The target was RNA polymerase subunit sigma from Bacillota, possibly a single domain of it.

Target sequence: MDEIYQKYARFVYRYLLSLGACEDVAEEVMQETFYQAVHSLHTYKGESKLSTWLCAIARNQYAKYRRKNPEHVPFDESFMAGSISDPNSRVDLLRKMQILSSVSREIMYLRVYGNLSFRQIGEVLGISENTARVTYYRAREKLRKEMEENGRE

Starting minibinder sequence: MPSPEEIVKSPNSSEVLGEKLKGKSPAEIKEILRAVARAQVRRIRSQLKIENGGYGILGYNLEDNENDPELEKKGREIFKAQSEAVKEAESQ

A model of the two together, with the target as the first chain:
């Protein structure tokens, strides 16, 4: 049981990082996300994966956090400072993703880490399945090209 | 009475959480749930520091999610049990 709960919590936390939340903000928003999930579970009809439903709550809670904290600058802008702290850190992962738009990063995360179908990604993001699919493959190709050019491998 | 960290690590975390919530006021229930969520986040932060060096976002192990039907079912059961425990405690 603990491992299962941790997998969902880890997935949601990583999703918040992909939206641009720093670690402290992702921690705060995740606390509220799971609180809301427990109180809103009666509205969960089982039509989507639990991970998809949790990410939808997380996205809403992060939007709420941003409205209450207008001084907060999302990852794309505040992370551009380029600080290096640890090769195994969140910073290195998010830096590799910086070449993508925020929507593309969200789609990549949900597809790669979440193993969500493009229909499910559309439900989380409020876009069509086809838009999610096209965006994913374009983002994947952009990352592949960037890795070839920078890797010299 | 188990700490939030002990609840998070418990193999029967929903049952342990349910017992901890019995007799609590709605305000106390809210604080207990927030403390449990905070304990979860602390564990996840440590795990992500380890993982960032081993796998990129494109290389994340999809095998963890390939047999989601059983994990999905158990995940739904855990969240349902927690939601029902909270609902019971708040209606008293």
């Amino acid at each position: 049981m603990d491992e299962i709960y941790q997998k969902y919590a880890r997935f949601v936390y990583r999703y918040l990082l992909s939206l641009g939340a720093c670690e402290d903000v992702a921690e705060e928003v995740m606390q509220e996300t799971f609180y809301q999930a427990v109180h809103s579970l009666h509205t969960y009809k089982g039509e989507s994966k639990l991970s998809t439903w949790l990410c939808a709550i997380a996205r809403n809670q992060y939007a709420k956090y941003r409205r209450k904290n207008p001084e907060h600058v999302p990852f794309d802008e505040s992370f551009m400072a380029g600080s290096i702290s640890d090769p195994n850190s969140r910073v290195d992962l998010l830096r590799k993703m910086q070449i993508l738009s925020s929507v593309s990063r969200e789609i990549m995360y949900l597809r790669v880490y979440g193993n969500l179908s493009f229909r499910q990604i559309g439900e989380v993001l409020g876009i069509s399945e086809n838009t999610a699919r096209v965006t994913y493959y374009r983002a994947r190709e952009k990352l592949r090209k960037e890795m070839e050019e920078n890797g010299r491998e | 009475m188990p700490s939030p960290e002990e609840i998070v690590k418990s193999p029967n975390s929903s049952e342990v959480l349910g017992e901890k919530l019995k007799g609590k006021s709605p305000a106390e229930i809210k604080e207990i749930l927030r403390a449990v969520a905070r304990a979860q986040v602390r564990r996840i932060r440590s795990q992500l520091k380890i993982e960032n060096g081993g796998y990129g976002i494109l290389g994340y192990n999809l095998e963890d999610n390939e047999n989601d039907p059983e994990l999905e079912k158990k995940g739904r059961e855990i969240f349902k049990a927690q939601s029902e425990a909270v609902k019971e405690a708040e209606s008293q």

All structures and binding effects described here are computed predictions, presumably reasonable but never measured.

## Round 1: Val41

Glutamate in place of the binder's Val41 was a predicted setback. The valine, on helix 3, had nestled against the target's Tyr13, Glu27 and Met30, whereas the variant could not be placed with confidence. A carboxylate probably suited neither the nonpolar surface nor the charge of Glu27.

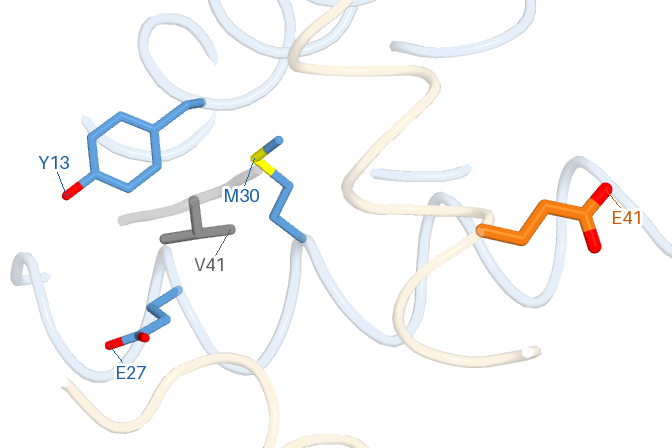
Glutamate in place of Val41, overlaid on the earlier pose, with the old side chain gray, the new one orange and target Tyr13, Glu27 and Met30 blue. In every panel, a dashed line is a polar contact in that particular model; the text counts only contacts that most of the models share.

## Round 2: Ile44

With glycine in place of Ile44, the binder was expected to bind worse. From helix 3, the isoleucine had covered the target's Ala9, Arg10 and Tyr13, and no reliable pose emerged without it. Glycine removed that hydrophobic bulk and may also have loosened the helix.

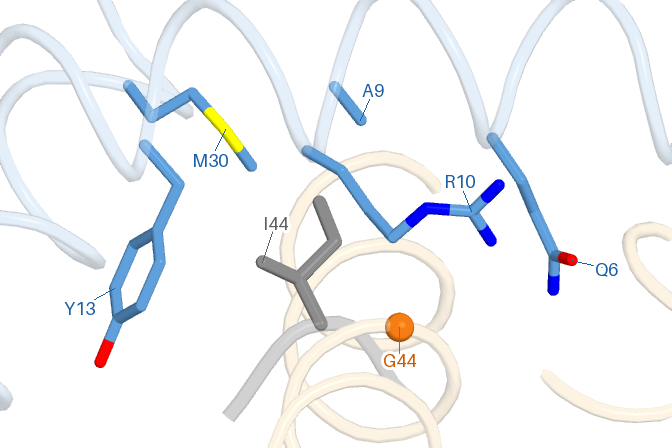
Glycine in place of Ile44, near target Ala9, Arg10 and Tyr13.

## Round 3: Gln47

In this binder, phenylalanine in place of Gln47 reduced predicted binding. The helix 3 glutamine had only grazed the target's Arg10, and the variant's position was uncertain, so the contacts did not explain the loss.

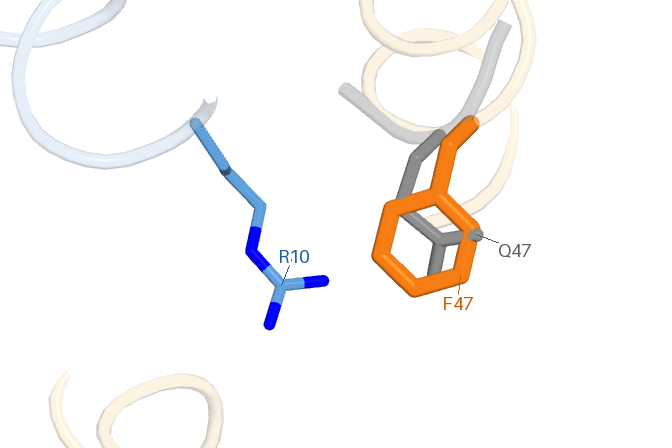
Phenylalanine in place of Gln47, beside target Arg10.

## Round 4: Gly75

The computed verdict on tyrosine in place of Gly75 was unfavorable. This helix 4 glycine had lain just within reach of the target's Ile4, Tyr8 and Leu50. The variant found no convincing pose, perhaps because a large ring could not fit where the helix approached the target.

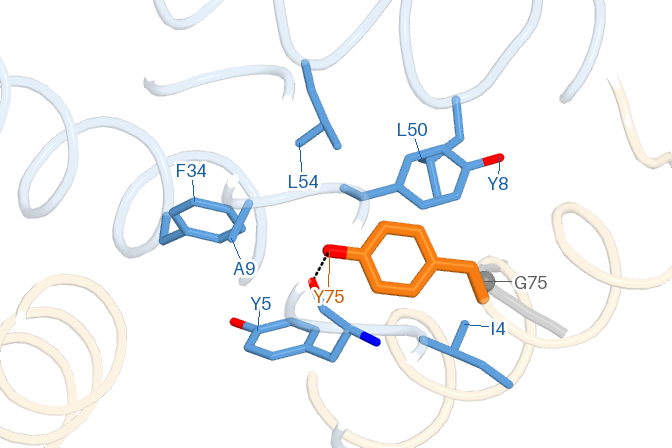
Tyrosine in place of Gly75, among target Ile4, Tyr8 and Leu50.

## Round 5: Glu72

Built into the reference (the best design so far, still the starting one), threonine in place of Glu72 loosened predicted binding. The helix 4 glutamate had hydrogen-bonded to the target's Tyr8, Tyr44 and Leu50 backbone while resting against Lys49 and Leu50. The variant had no dependable placement, and threonine was probably too short to span that network.

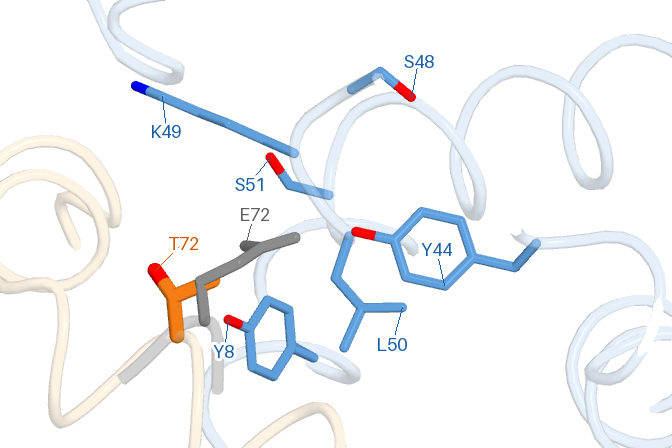
Threonine in place of Glu72, with target Tyr8, Tyr44, Lys49 and Leu50.

## Round 6: Glu72 again

Valine in place of Glu72 came out as a step back in the prediction, again leaving the pose unresolved. Valine resembles threonine in shape, but its side chain cannot hydrogen-bond at all. Both results suggested that the target's Tyr8 and Tyr44 wanted an acceptor with glutamate's reach.

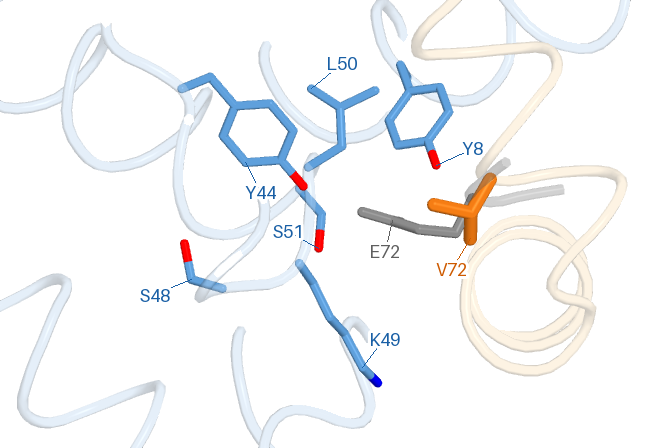
Valine in place of Glu72, with target Tyr8, Tyr44, Lys49 and Leu50.

## Round 7: Arg38

Given glutamate in place of Arg38, the binder was predicted to hold the target less well. The helix 3 arginine had leaned on the target's Gln31, and the variant could not be reliably positioned. With the target's Glu27 nearby, reversing the charge plausibly introduced repulsion.

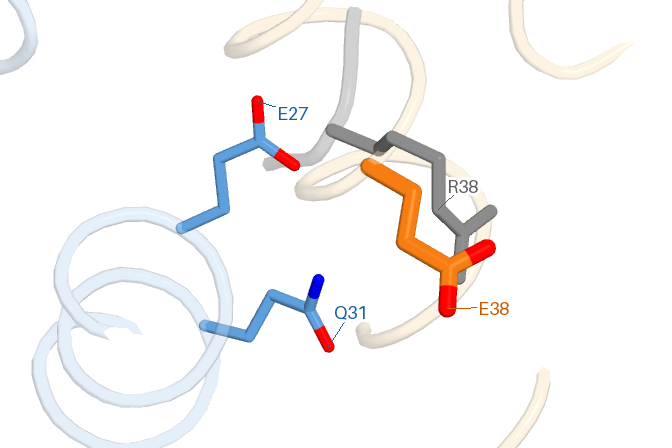
Glutamate in place of Arg38, near target Glu27 and Gln31.

## Round 8: Arg76

Aspartate in place of Arg76 lowered modelled binding. The helix 4 arginine had lain against the target's Tyr44 and hydrogen-bonded to it, a role that short, acidic aspartate seemed unlikely to fill. Once more there was no trustworthy pose. That every mutation so far had this effect suggested a marginal starting interface.

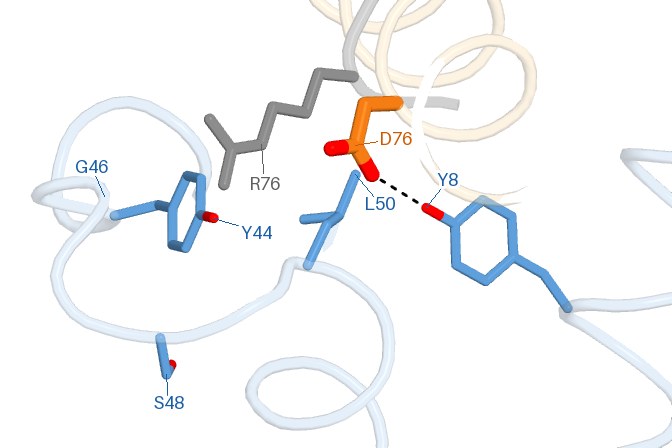
Aspartate in place of Arg76, near target Tyr44, Gly46 and Ser48.

## Round 9: Tyr60

Phenylalanine in place of Tyr60 was judged highly beneficial to predicted binding, and the variant became the reference. The loop tyrosine had rested on the target's Arg14 and Tyr113. Phenylalanine gave up Arg14, stayed against Tyr113 and added a hydrogen bond to it through its own backbone. Elsewhere, the binder's Arg42 came to lie against the target's Glu27.

Removing the hydroxyl may have spared a polar group from burial and let the loop settle differently, although such modest contact changes only partly accounted for so large a gain.

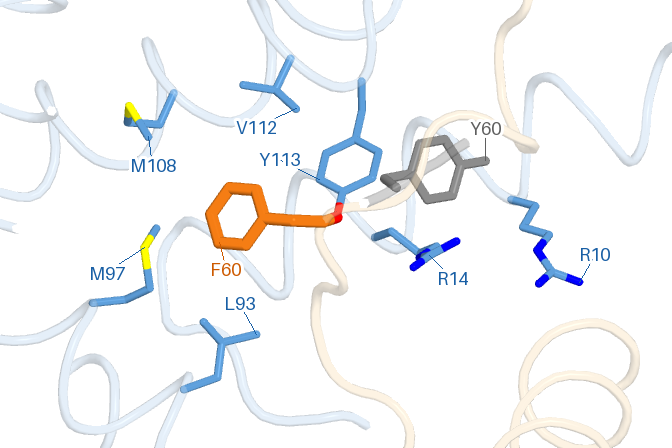
Phenylalanine in place of Tyr60, with target Arg14, Met97, Val112 and Tyr113.

## Round 10: Glu66

Introduced into the new reference, leucine in place of Glu66 left predicted binding about the same and was not kept. The loop glutamate had no consistent partner, whereas leucine reached the target's Lys7, Tyr8 and Phe11, and the binder's Leu58 picked up the target's Leu94. The extra contact brought no clear benefit.

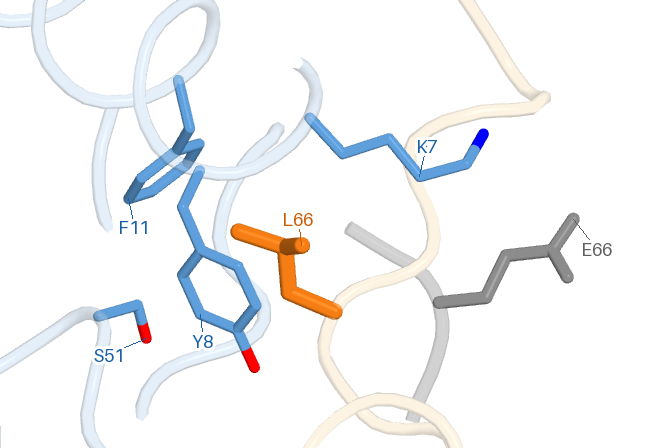
Leucine in place of Glu66, near target Lys7, Tyr8 and Phe11.

## Round 11: Leu58

Arginine in place of Leu58 amounted to a predicted loss. In the reference, this loop leucine had pressed against the target's Tyr113; arginine merely brushed Tyr113 and Arg14. The binder also lost the contacts of Leu48 and Glu90 with the target's Arg10 and His39, respectively, and the hydrogen bond from Gln82 to the target's Tyr5. A positive charge near Arg14 may have unsettled the loop and, through it, the wider fit.

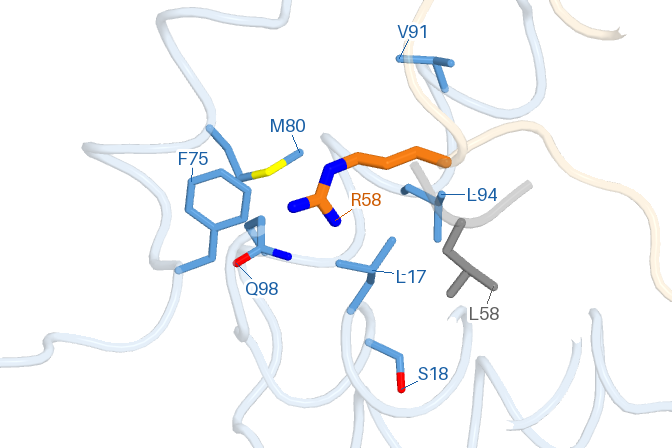
Arginine in place of Leu58, with target Leu17, Ser18, Val91 and Leu94.

## Round 12: Val41 again

Once tyrosine stood in place of Val41, the binder was expected to bind far worse. Valine's fit against the target's Tyr13, Glu27 and Met30 gave way to an undetermined pose. Taken with the earlier glutamate, this pointed to a tight site suited to a compact, nonpolar side chain.

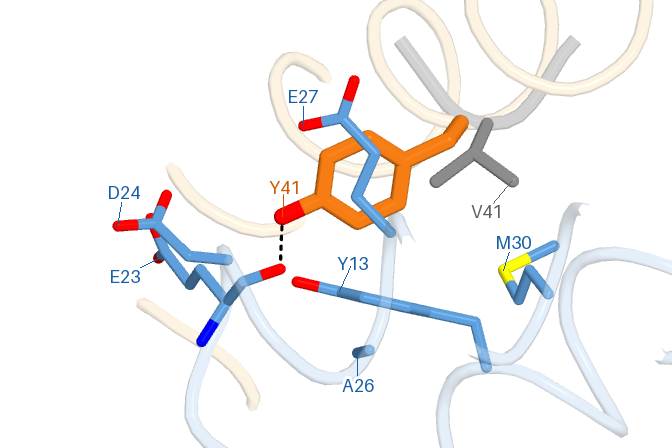
Tyrosine in place of Val41, among target Tyr13, Glu27 and Met30.

## Round 13: Arg45

Tyrosine in place of Arg45 sharply reduced predicted binding. The helix 3 arginine had formed salt bridges with the target's Glu23, Asp24 and Glu27 while lying along Tyr13 and Glu23. No credible complex emerged for the variant, presumably because a neutral ring could not complement that acidic cluster.

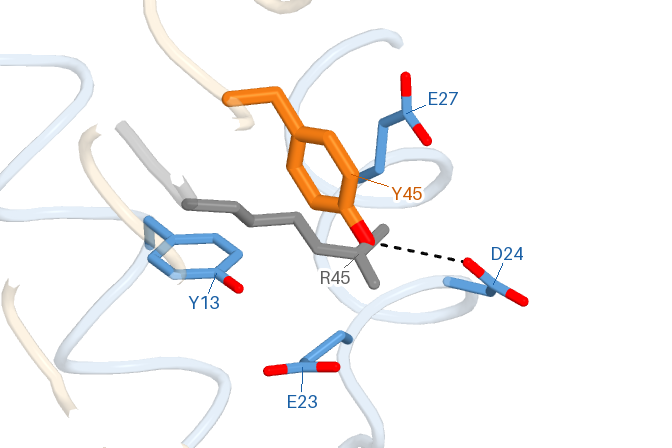
Tyrosine in place of Arg45, with target Tyr13, Glu23, Asp24 and Glu27.

## Round 14: Back to Glu72

On computed binding, aspartate in place of Glu72 proved detrimental. It kept the hydrogen bond to the target's Leu50 backbone but lost those to Tyr8 and Tyr44, along with the Lys49 contact. The binder's Leu71 gained a backbone hydrogen bond to the target's Tyr8, while its Arg42 no longer rested on the target's Glu27. Since aspartate retains the charge and is one methylene shorter, reach appeared to matter, as it had with threonine and valine.

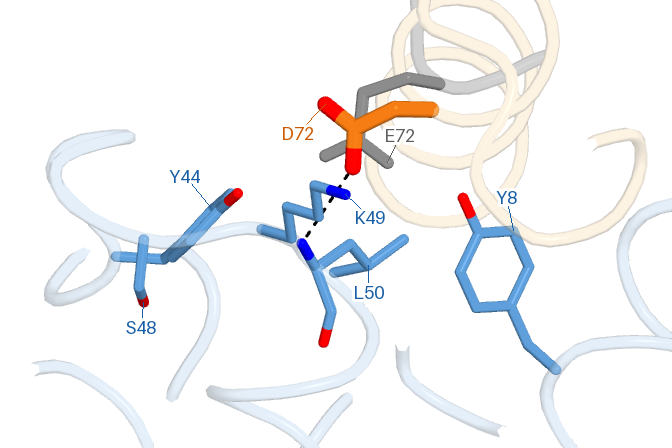
Aspartate in place of Glu72, with target Tyr8, Tyr44, Lys49 and Leu50.

## Round 15: Asn61

Added to the reference, leucine in place of Asn61 greatly weakened modelled binding. The loop asparagine had made only glancing contact with the target's Arg14 and Tyr113, and the variant lacked a reliable pose. Those contacts did not explain the size of the loss; asparagine may have supported the loop's shape.

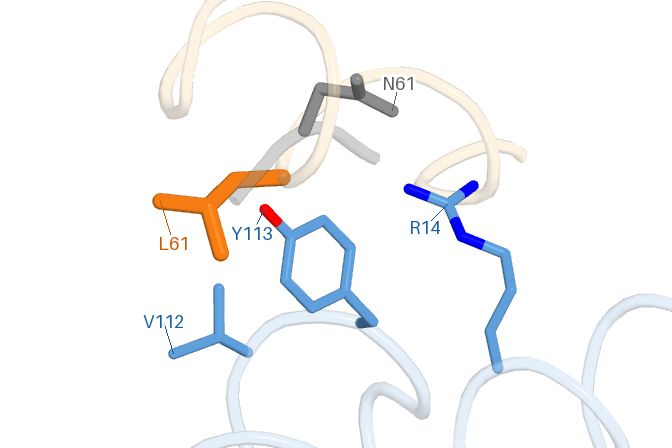
Leucine in place of Asn61, overlaid on the earlier pose beside target Arg14, Val112 and Tyr113.

## Round 16: Phe79

Valine in place of the binder's Phe79 was a major predicted setback. From helix 4, the ring had sat among the target's Tyr5, Tyr8, Phe34, Leu41, Leu50 and Leu54. Valine reached only Leu41 and Leu50, probably leaving much of that hydrophobic pocket empty.

The binder's Arg76 gained a hydrogen bond to the target's Gly46 backbone, and its Lys80 met the target's Leu41. On helix 3, however, Arg38 lost its hydrogen bond to the target's Gln31, and Arg42 its packing and salt bridge with the target's Glu27.

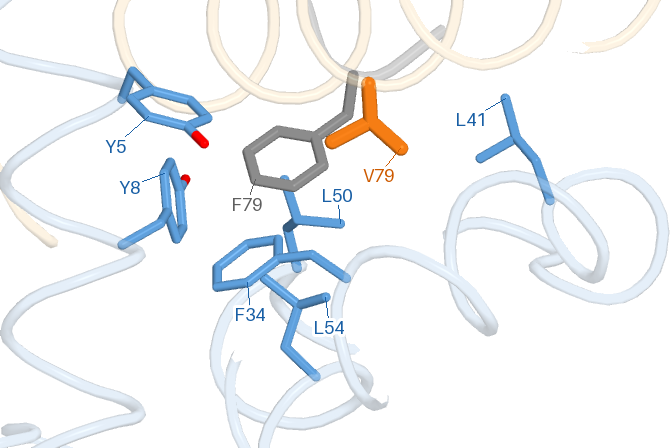
Valine in place of Phe79, among target Tyr5, Tyr8, Phe34, Leu41, Leu50 and Leu54.

## Round 17: Ala37

With threonine in place of Ala37, the binder was predicted to bind better, and this variant, retaining Phe60, became the reference. The helix 3 alanine had touched the target's Gln31 and Phe34; threonine kept both and extended to Met30. The binder's Ile44 also gained the target's Gln6, while its Leu48 lost the target's Arg10. The slightly larger side chain likely filled spare room without crowding its neighbors.

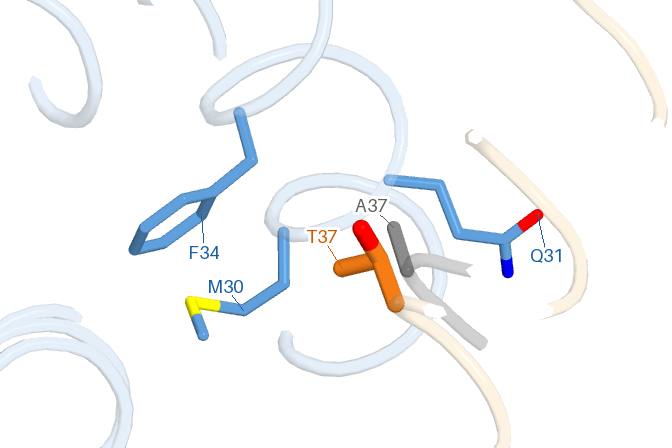
Threonine in place of Ala37, with target Met30, Gln31 and Phe34.

## Round 18: Glu66 again

In this updated binder, leucine in place of Glu66 did not appreciably alter predicted binding and was not carried forward. Where glutamate had no lasting contact, leucine again met the target's Lys7, Tyr8 and Phe11, and the backbone of the binder's Gly59 gained a hydrogen bond to the target's Arg14. Perhaps the cost of ordering the loop offset the new packing.

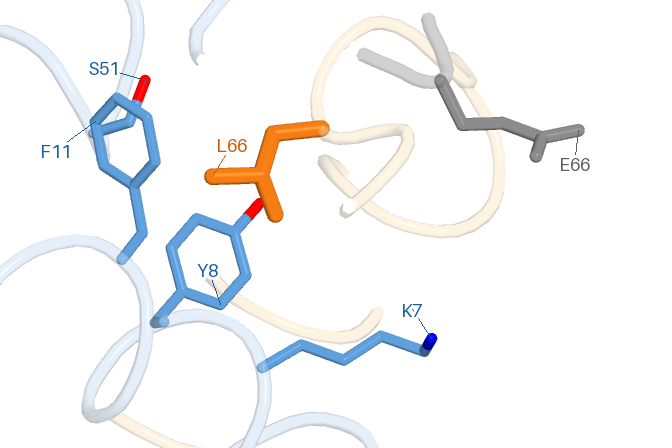
Leucine in place of Glu66, with the old binder overlaid on the new pose near target Lys7, Tyr8 and Phe11.

## The resulting design

The best design was that of round 17, with phenylalanine in place of Tyr60 and threonine in place of Ala37. It had a confidently modelled interface and was predicted to bind far better than the start.

Final sequence: MPSPEEIVKSPNSSEVLGEKLKGKSPAEIKEILRAVTRAQVRRIRSQLKIENGGYGILGFNLEDNENDPELEKKGREIFKAQSEAVKEAESQ

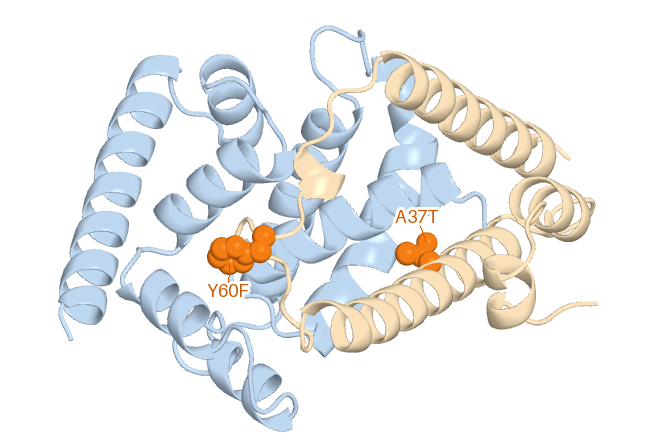
The whole final complex, with the target pale blue, the binder pale orange and the changed side chains, Thr37 and Phe60, as orange spheres.

## What this target wanted

On the binder's helix 3, the predictions favored closely sized side chains against the target surface running from Tyr13 to Met30 and Phe34: threonine at 37, compact valine at 41 and hydrophobic isoleucine at 44. They also favored positive charge facing the target's Glu23, Asp24 and Glu27, notably from Arg45, with Arg38 and Arg42 alongside.

On helix 4, they favored a large aromatic at 79 for the hydrophobic pocket, full-length glutamate at 72 to reach the target's Tyr8 and Tyr44, arginine at 76, and glycine over a bulky ring at 75.

In the binder's loop, they preferred leucine at 58, phenylalanine at 60 and asparagine at 61. The partners here were less certain, since in the final model Leu58 and Phe60 lay against the target's Met97 and Arg90, respectively, instead of Tyr113.

The predictions argued against acids at binder positions 38, 41 and 76, arginine at 58, large rings at 41, 45, 47 and 75, and shorter side chains at 44, 72 and 79. Extra hydrophobic contact at 66 earned no clear predicted gain, and sparse contact, as at 47, 61 and 75, did not mean that a position was free to change.